# Side-chain swaps in a minibinder for a DUF7683 protein

The target is a DUF7683 domain-containing protein from Bacteroidota.

Target sequence: MNIVREIVAYQKEGDKFIDSVEIDLSIEKLIEILNVNIEDDPGVYLVYEIDKKQFFKLLELAPELSKINFDEGAIYYECSEIK

Starting minibinder: QEEAVYDFLESLVEEAIENGFIEEETTEVFIVNGKRVEIISKGNLIIAVVDGEIKVRMKKMLDEDIWLPFLSIFWKALKKKLSQ

Modelled complex:
Amino acid sequence: MNIVREIVAYQKEGDKFIDSVEIDLSIEKLIEILNVNIEDDPGVYLVYEIDKKQFFKLLELAPELSKINFDEGAIYYECSEIK
Amino acid sequence: QEEAVYDFLESLVEEAIENGFIEEETTEVFIVNGKRVEIISKGNLIIAVVDGEIKVRMKKMLDEDIWLPFLSIFWKALKKKLSQ
């Protein structure tokens, strides 16, 4: 099984892709930052919308997120399958 | 009804396993407990909209080890939103 976890930016209107950054954070960190309900999603497979506070916490752990402009898009955490 | 929604979700995963991800948007509408539930599939993204608000969003997972858990994860999250 191959998956990728990433922070993705879309246009606020129209769902057009802007950019993405792969992140390599532990499941424990993701649960904490994204406020994951572990009864429902212990593996953090759902898509979560990222607010500004969460984005800056992620940025502290993954500096490559500086590529993404939080104010220009709708920001999500996504977990995707890679073939 | 809840069973019909789950059956549709299962069919979306089965189709994707057999035929791959379909770029065209597919939408089905259900009435569950007086609420309008819209299941939207596009590419590898699946979304549940309840009474006009997006409530659950997930990427489809086709690996045999996780596609049943995928249905369970999405379904549990959706049922929770329907009971609120």
């Amino acid at each position: 099984m191959n998956i990728v976890r990433e922070i993705v930016a879309y246009q606020k209107e129209g769902d057009k892709f802007i950019d993405s950054v792969e992140i390599d954070l532990s499941i424990e960190k993701l649960i904490e930052i994204l406020n994951v309900n572990i009864e429902d999603d212990p593996g953090v497979y759902l898509v979560y919308e990222i607010d500004k506070k969460q984005f800056f916490k992620l940025l502290e752990l993954a500096p490559e997120l500086s590529k993404i402009n939080f104010d220009e898009g709708a920001i999500y955490y996504e977990c995707s399958e890679i073939k | 009804q809840e069973e019909a929604v789950y059956d549709f979700l299962e069919s979306l995963v089965e189709e994707a396993i057999e035929n791959g991800f379909i770029e065209e948007e597919t939408t089905e509408v259900f009435i569950v407990n007086g609420k309008r539930v819209e299941i939207i599939s596009k590419g590898n993204l699946i979304i549940a909209v309840v009474d006009g608000e997006i409530k659950v969003r997930m990427k489809k997972m086709l690996d045999e080890d996780i596609w049943l858990p995928f249905l369970s994860i999405f379904w549990k999250a959706l049922k929770k939103k329907l009971s609120q």

Every structure and outcome here is a computer prediction, not a laboratory measurement.

## 1. What comes of swapping the binder's lysine 59 to methionine?

Lys59, on strand 4, lies against the target's Glu78 and Cys79 and forms a salt bridge with Glu78.

The candidate ranks lower than the starting design, which remains the current lead. No reliable bound arrangement emerges. Methionine is similarly long but uncharged, so losing the salt bridge is the likely cost.

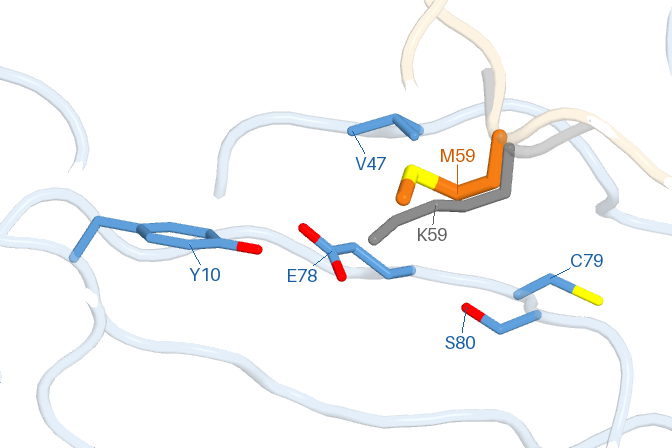
Lysine 59 to methionine near the target's Tyr10, Glu78 and Cys79, with the old side chain gray, the new one orange and target residues blue. Dashes in these pictures mark polar contacts in a single prediction; the text follows the consensus of the predictions, so the two can differ.

## 2. How about asparagine 44 to histidine with lysine 60 to alanine?

Both sit in binder loops. Asn44 has no lasting contact with the target, and Lys60 only grazes its Glu81.

The ranking holds level, and neither swap is kept. His44 finds no partner and Ala60 still grazes Glu81, suggesting that the long, charged lysine contributes little.

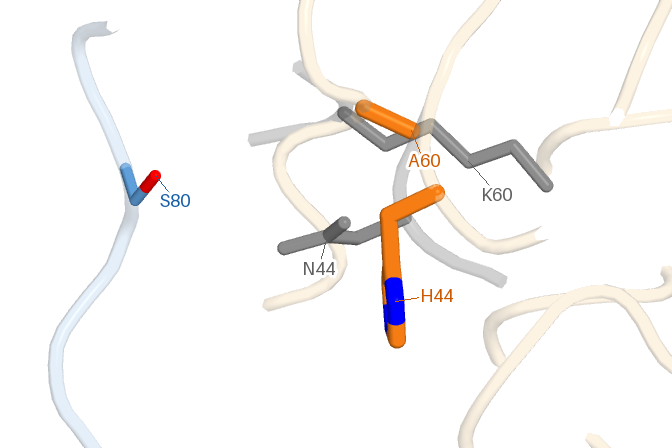
Lysine 60 to alanine and asparagine 44 to histidine, with the target's Ser80.

## 3. What about methionine 58 to tyrosine, lysine 60 to phenylalanine and aspartate 63 to tyrosine?

Met58, on strand 4, rests on the target's Tyr45 and Leu46. In the following loop, Lys60 brushes the target's Glu81, while Asp63 makes a backbone hydrogen bond to it despite their like charges.

This combination is predicted to impair binding severely and is dropped. Its placement on the target becomes uncertain. Three new rings may crowd the strand and loop, but none can be blamed individually.

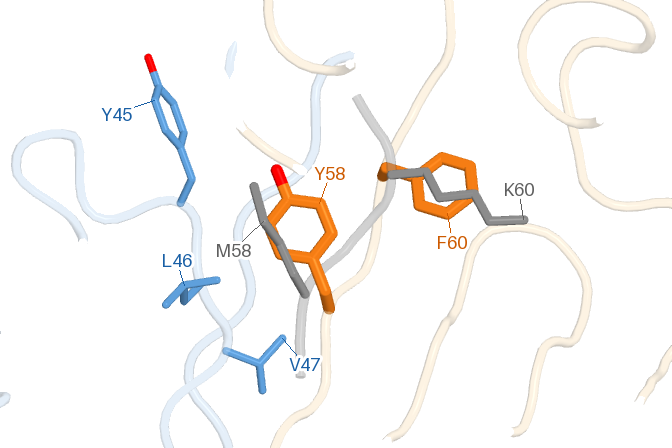
Methionine 58 to tyrosine and lysine 60 to phenylalanine, beside the target's Tyr45, Leu46 and Val47.

## 4. What if asparagine 44 to histidine is paired with isoleucine 66 to leucine?

Asn44 has no regular partner, while Ile66, on helix 2, leans on the target's Met1.

The pair ranks higher and becomes the current lead. His44 remains free, and Leu66 still meets Met1. Along the binder's strand 4, Val56 now packs against the target's Leu46 and Lys59 against Val47, while Arg57 trades a hydrogen bond to Tyr76 for a salt bridge with Glu49. The binder may settle slightly differently, though neither swap is tested alone.

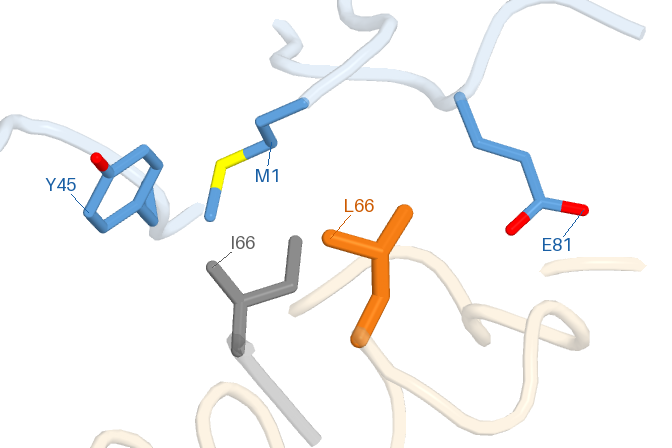
Isoleucine 66 to leucine, with the target's Met1, Tyr45 and Glu81.

## 5. How does leucine 45 to alanine fare with isoleucine 73 to methionine?

The binder's Leu45, on strand 3, just reaches the target's Val47. Ile73, on helix 2, nestles against the target's Asp41, Tyr45 and Leu46.

The candidate ranks far lower, with no dependable binding position, and is discarded. Alanine may leave a gap, or flexible methionine may fit the hydrophobic patch less well than branched isoleucine.

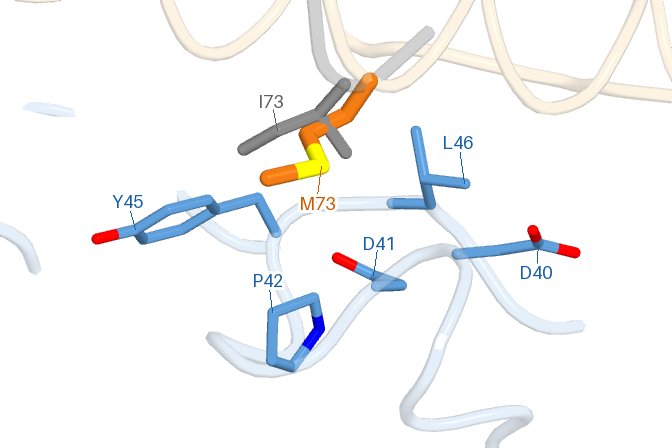
Isoleucine 73 to methionine, near the target's Asp41, Tyr45 and Leu46.

## 6. What does leucine 45 to histidine do?

In the current lead, Leu45 still makes only glancing contact with the target's Val47.

Predicted binding improves greatly, making this the current lead. His45 packs against the target's Val47 and Tyr76 and hydrogen-bonds to Glu78. Its flat, polar ring probably suits a spot where hydrophobic surface adjoins an acid.

The binder's His44 and Lys59 also engage the target's Tyr10, and Ala77 meets Asp40. These gains appear to outweigh lost salt bridges to the target's Asp15 and Glu49 and looser packing by the binder's Met58.

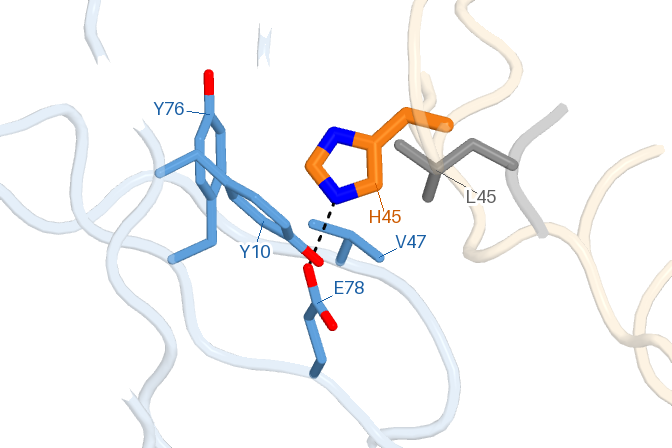
Leucine 45 to histidine, among the target's Tyr10, Val47, Tyr76 and Glu78.

## 7. What follows from valine 56 to phenylalanine, isoleucine 73 to valine and phenylalanine 74 to isoleucine?

All three face the target's Leu46. Val56 presses on it from strand 4, while on helix 2 Phe74 skims it and Ile73 covers both it and Tyr45.

The trio ranks lower and is set aside. Phe56 and Ile74 both pack against Leu46, and Phe56 also reaches the target's Asp40, but Val73 merely brushes Asp40. The binder's Lys80 loses a hydrogen bond to the target's Glu39 backbone. Uncovering Tyr45 at position 73 is one plausible cause.

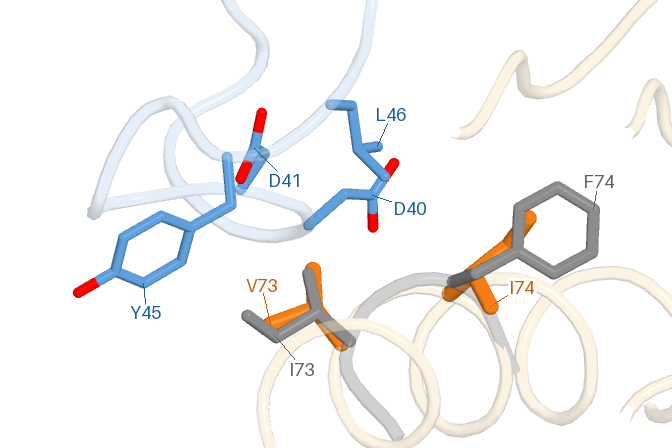
Isoleucine 73 to valine and phenylalanine 74 to isoleucine, facing the target's Asp40, Tyr45 and Leu46.

## 8. What about lysine 59 to asparagine, leucine 62 to phenylalanine and phenylalanine 74 to methionine?

Lys59 hydrogen-bonds to the target's Tyr10 and pairs with Glu78. The loop residue Leu62 makes a backbone hydrogen bond to Glu81, and Phe74 skims Leu46.

These swaps are predicted to impair binding and are not kept. Asn59 bonds to the target's Cys79 backbone instead, Phe62 loses contact, and Met74 still skims Leu46. Candidate 1 makes the missing charge at position 59 the leading suspect.

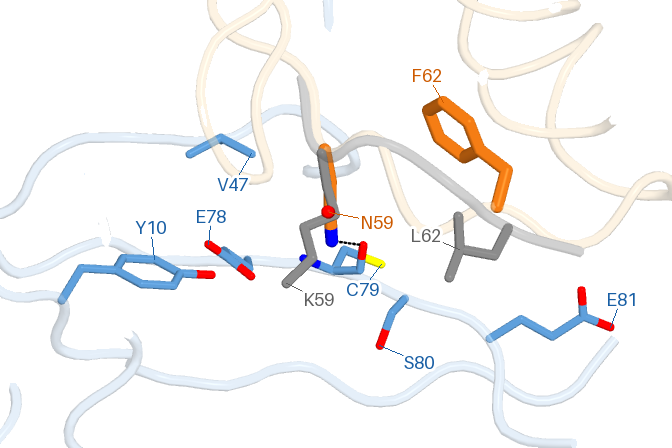
Lysine 59 to asparagine and leucine 62 to phenylalanine, near the target's Tyr10, Glu78, Cys79 and Glu81.

## 9. How do methionine 61 to glutamine, leucine 62 to glutamate and lysine 80 to arginine work out?

In the loop, Met61 lightly touches the target's Cys79, Ser80 and Glu81, and Leu62 bonds to Glu81 through its backbone. Lys80, on helix 2, hydrogen-bonds to the target's Glu39 backbone and forms a salt bridge with Asp40.

Ranking higher, this candidate takes over as the current lead. Gln61 hydrogen-bonds to the backbone of Cys79 and Glu81 and rests on Ser80, Glu62 has no steady partner, and Arg80 bridges to both Glu39 and Asp40. An amide suits exposed backbone and arginine can span neighboring acids, so either may help.

Nearby, the binder's Asp63 exchanges its Glu81 bond for a salt bridge with the target's Lys83, Phe70 gains contact with Ser80 and Glu81, and Leu66 leaves Ile3.

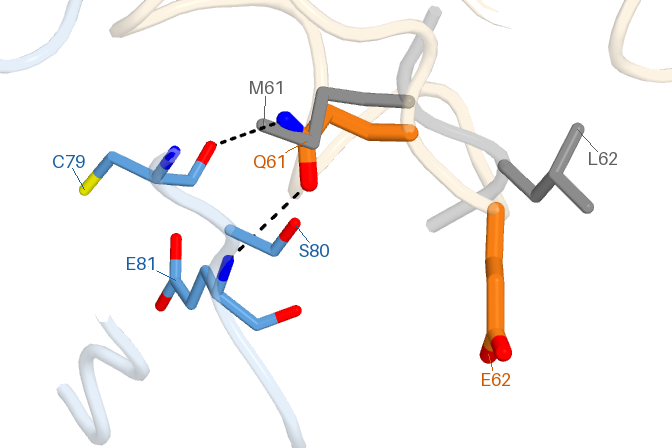
Methionine 61 to glutamine and leucine 62 to glutamate, along the target's Cys79, Ser80 and Glu81.

## 10. What happens with isoleucine 54 to glutamate, aspartate 65 to glutamate and proline 69 to phenylalanine?

Ile54 is on strand 4 and the others are on helix 2. None consistently touches the target.

Predicted binding is essentially unchanged, so the current lead stays. Both glutamates remain free, while Phe69 reaches the target's Met1 and Tyr45. That gain may be offset as the binder's Gln61 lets go of the target's Ser80 and Glu81, and Phe70 of Glu81.

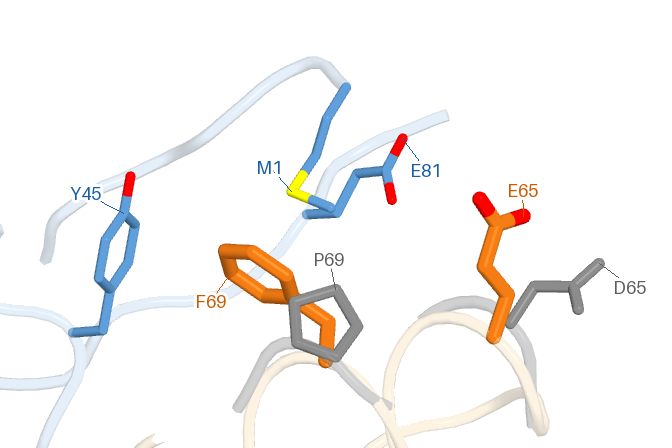
Proline 69 to phenylalanine and aspartate 65 to glutamate, with the target's Met1, Tyr45 and Glu81.

## 11. And methionine 58 to glutamine, phenylalanine 70 to tyrosine and arginine 80 to asparagine?

Met58 grazes the target's Leu46 and Val47. Phe70, on helix 2, lies across Tyr45, Cys79, Ser80 and Glu81, and Arg80 pairs with Glu39 and Asp40.

The result ranks lower and is not carried forward. Gln58 touches as lightly as before, Tyr70 keeps most of the packing and bonds to the Glu81 backbone, and Asn80 manages only a hydrogen bond to Asp40. The lost salt bridges may explain the drop, but the binder's Lys59 and Gln61 also lose hydrogen bonds.

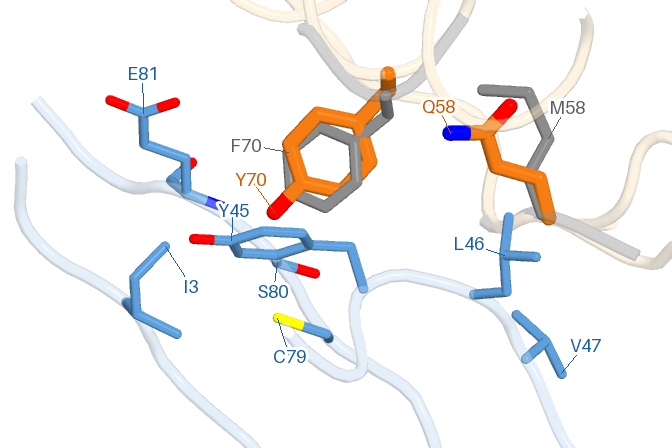
Phenylalanine 70 to tyrosine and methionine 58 to glutamine, near the target's Tyr45, Leu46, Val47 and Glu81.

## 12. What comes of glutamate 3 to glutamine with glutamate 18 to lysine?

Both lie on the binder's helix 1, without steady target contacts.

The ranking barely moves, and the current lead stands. Neither replacement engages the target, suggesting that added positive charge achieves little without a partner.

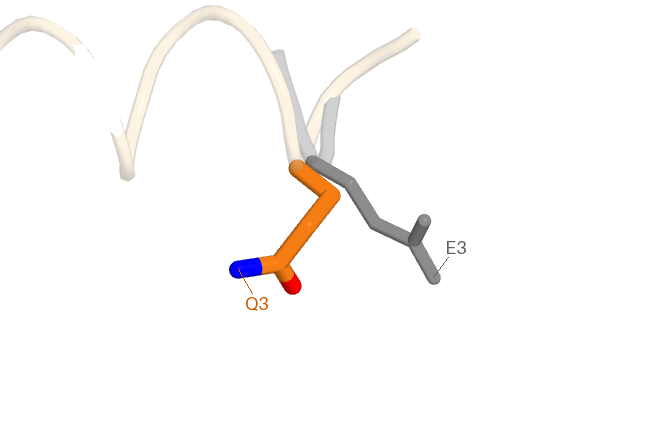
Glutamate 3 to glutamine, with no target residue close enough to draw.

## 13. What does proline 69 to phenylalanine do alone?

The binder's Pro69 has no regular contact with the target.

Again the candidate ranks about level and is not adopted. Phe69 meets the target's Met1 and Tyr45, and the binder's Gln61 and Phe70 lose the same contacts as in candidate 10. This swap alone therefore produces the trade, apparently an even one.

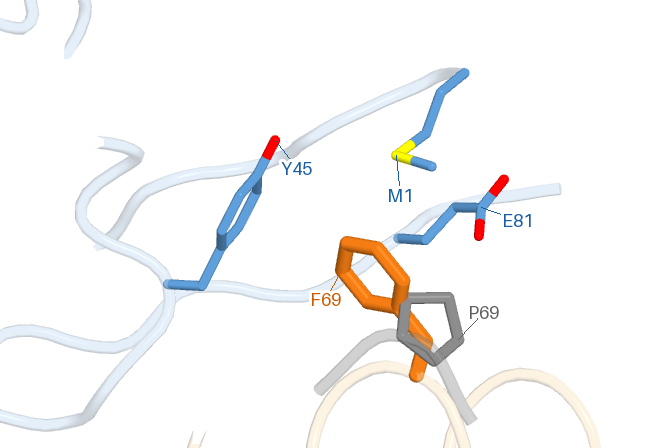
Proline 69 to phenylalanine, beside the target's Met1, Tyr45 and Glu81.

## 14. How does alanine 77 to valine fare?

Ala77, on helix 2, sits against the target's Asp40.

Predicted binding stays much the same, and alanine is retained. Val77 touches the same residue, so there seems to be room for a little more bulk but no reward for it.

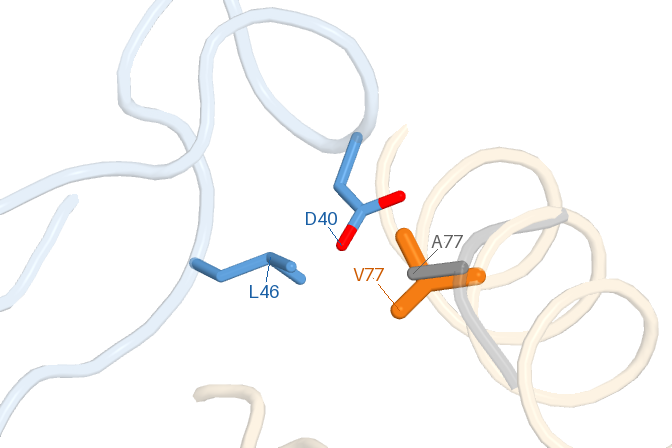
Alanine 77 to valine, next to the target's Asp40 and Leu46.

## 15. What about alanine 77 to phenylalanine?

This swap starts from the same small side chain against the target's Asp40.

It ranks lower, leaving the current lead in place. Phe77 adds contact with the target's Leu46, and the binder's Asp63 packs against Lys83. Those gains do not explain the decline, but a large hydrophobic ring may crowd Asp40 or shield its charge from water.

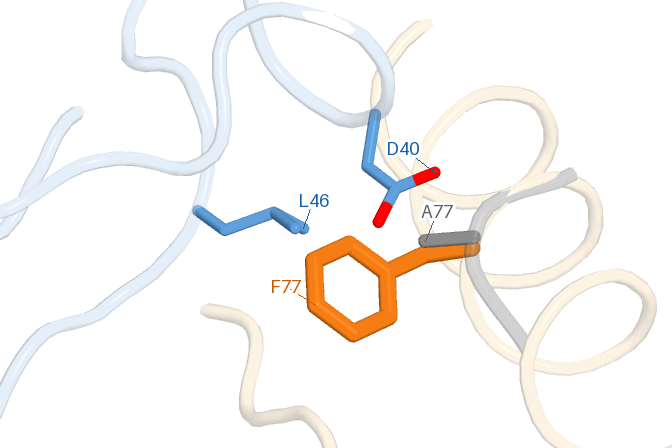
Alanine 77 to phenylalanine, next to the target's Asp40 and Leu46.

## 16. What follows from phenylalanine 70 to isoleucine?

Phe70 spans the target's Tyr45, Cys79, Ser80 and Glu81.

The candidate ranks about the same and is not kept. Ile70 only skims the target's Tyr45, Leu46 and Cys79. The binder's Leu66 regains Met1, but Gln61 leaves Ser80, Lys81 loses a salt bridge with Asp40, and Asp63 and Asp65 approach the like-charged Glu81. The contacts do not explain why the ranking holds.

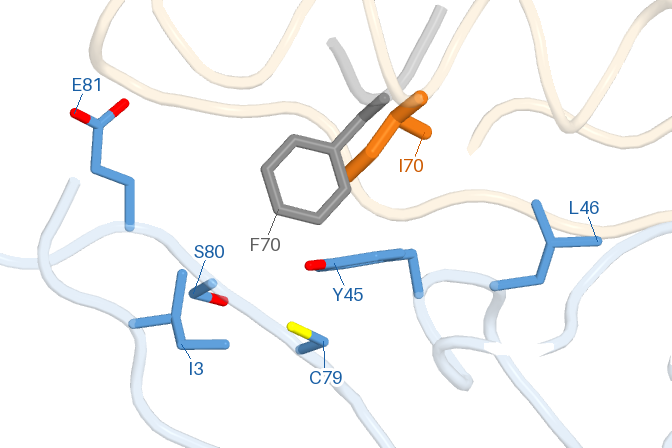
Phenylalanine 70 to isoleucine, near the target's Tyr45, Leu46, Cys79 and Glu81.

## Which design comes out on top?

Candidate 9 ranks far higher than the start and has a confidently predicted interface. It carries His44, His45, Gln61, Glu62, Leu66 and Arg80.

Final sequence: QEEAVYDFLESLVEEAIENGFIEEETTEVFIVNGKRVEIISKGHHIIAVVDGEIKVRMKKQEDEDLWLPFLSIFWKALKRKLSQ

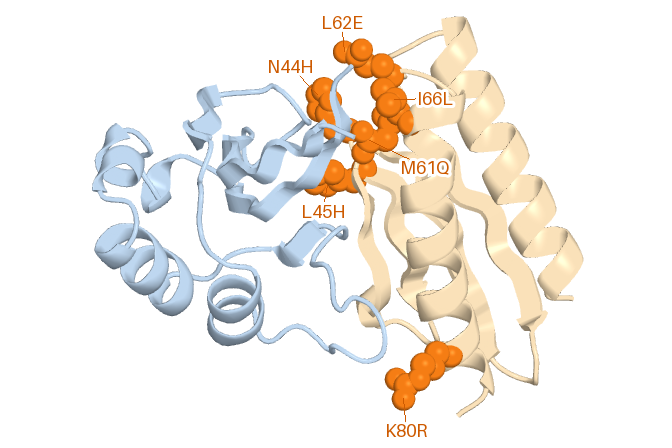
The final complex, with the target pale blue, the binder pale orange and side chains that differ from the start as orange spheres.

## What does this target want from a binder?

The predictions favor polar partners around the target's Glu78. The clearest evidence is for a histidine at binder position 45, which also covers Val47 and Tyr76, and a positively charged lysine at 59. Beside them, the binder's Arg57 pairs backbone to backbone with the target's Val47.

Hydrophobic side chains at binder positions 56, 70 and 73 cover the target's Tyr45 and Leu46, though 70 need not be aromatic. At the edges, the favored design offers Gln61 to the target's backbone at Cys79 and Glu81, Asp63 to Lys83, and Arg80 and Lys81 to the acidic loop around Asp40. The swaps at 61 and 80 are supported only as part of a group.

The predictions argue against removing the charge at 59 or putting a large ring at 77, where alanine or valine fits. Combinations that replace Met58 or Ile73, or neutralize position 80, also rank lower. Extra contacts are not enough in themselves, especially when they displace existing ones.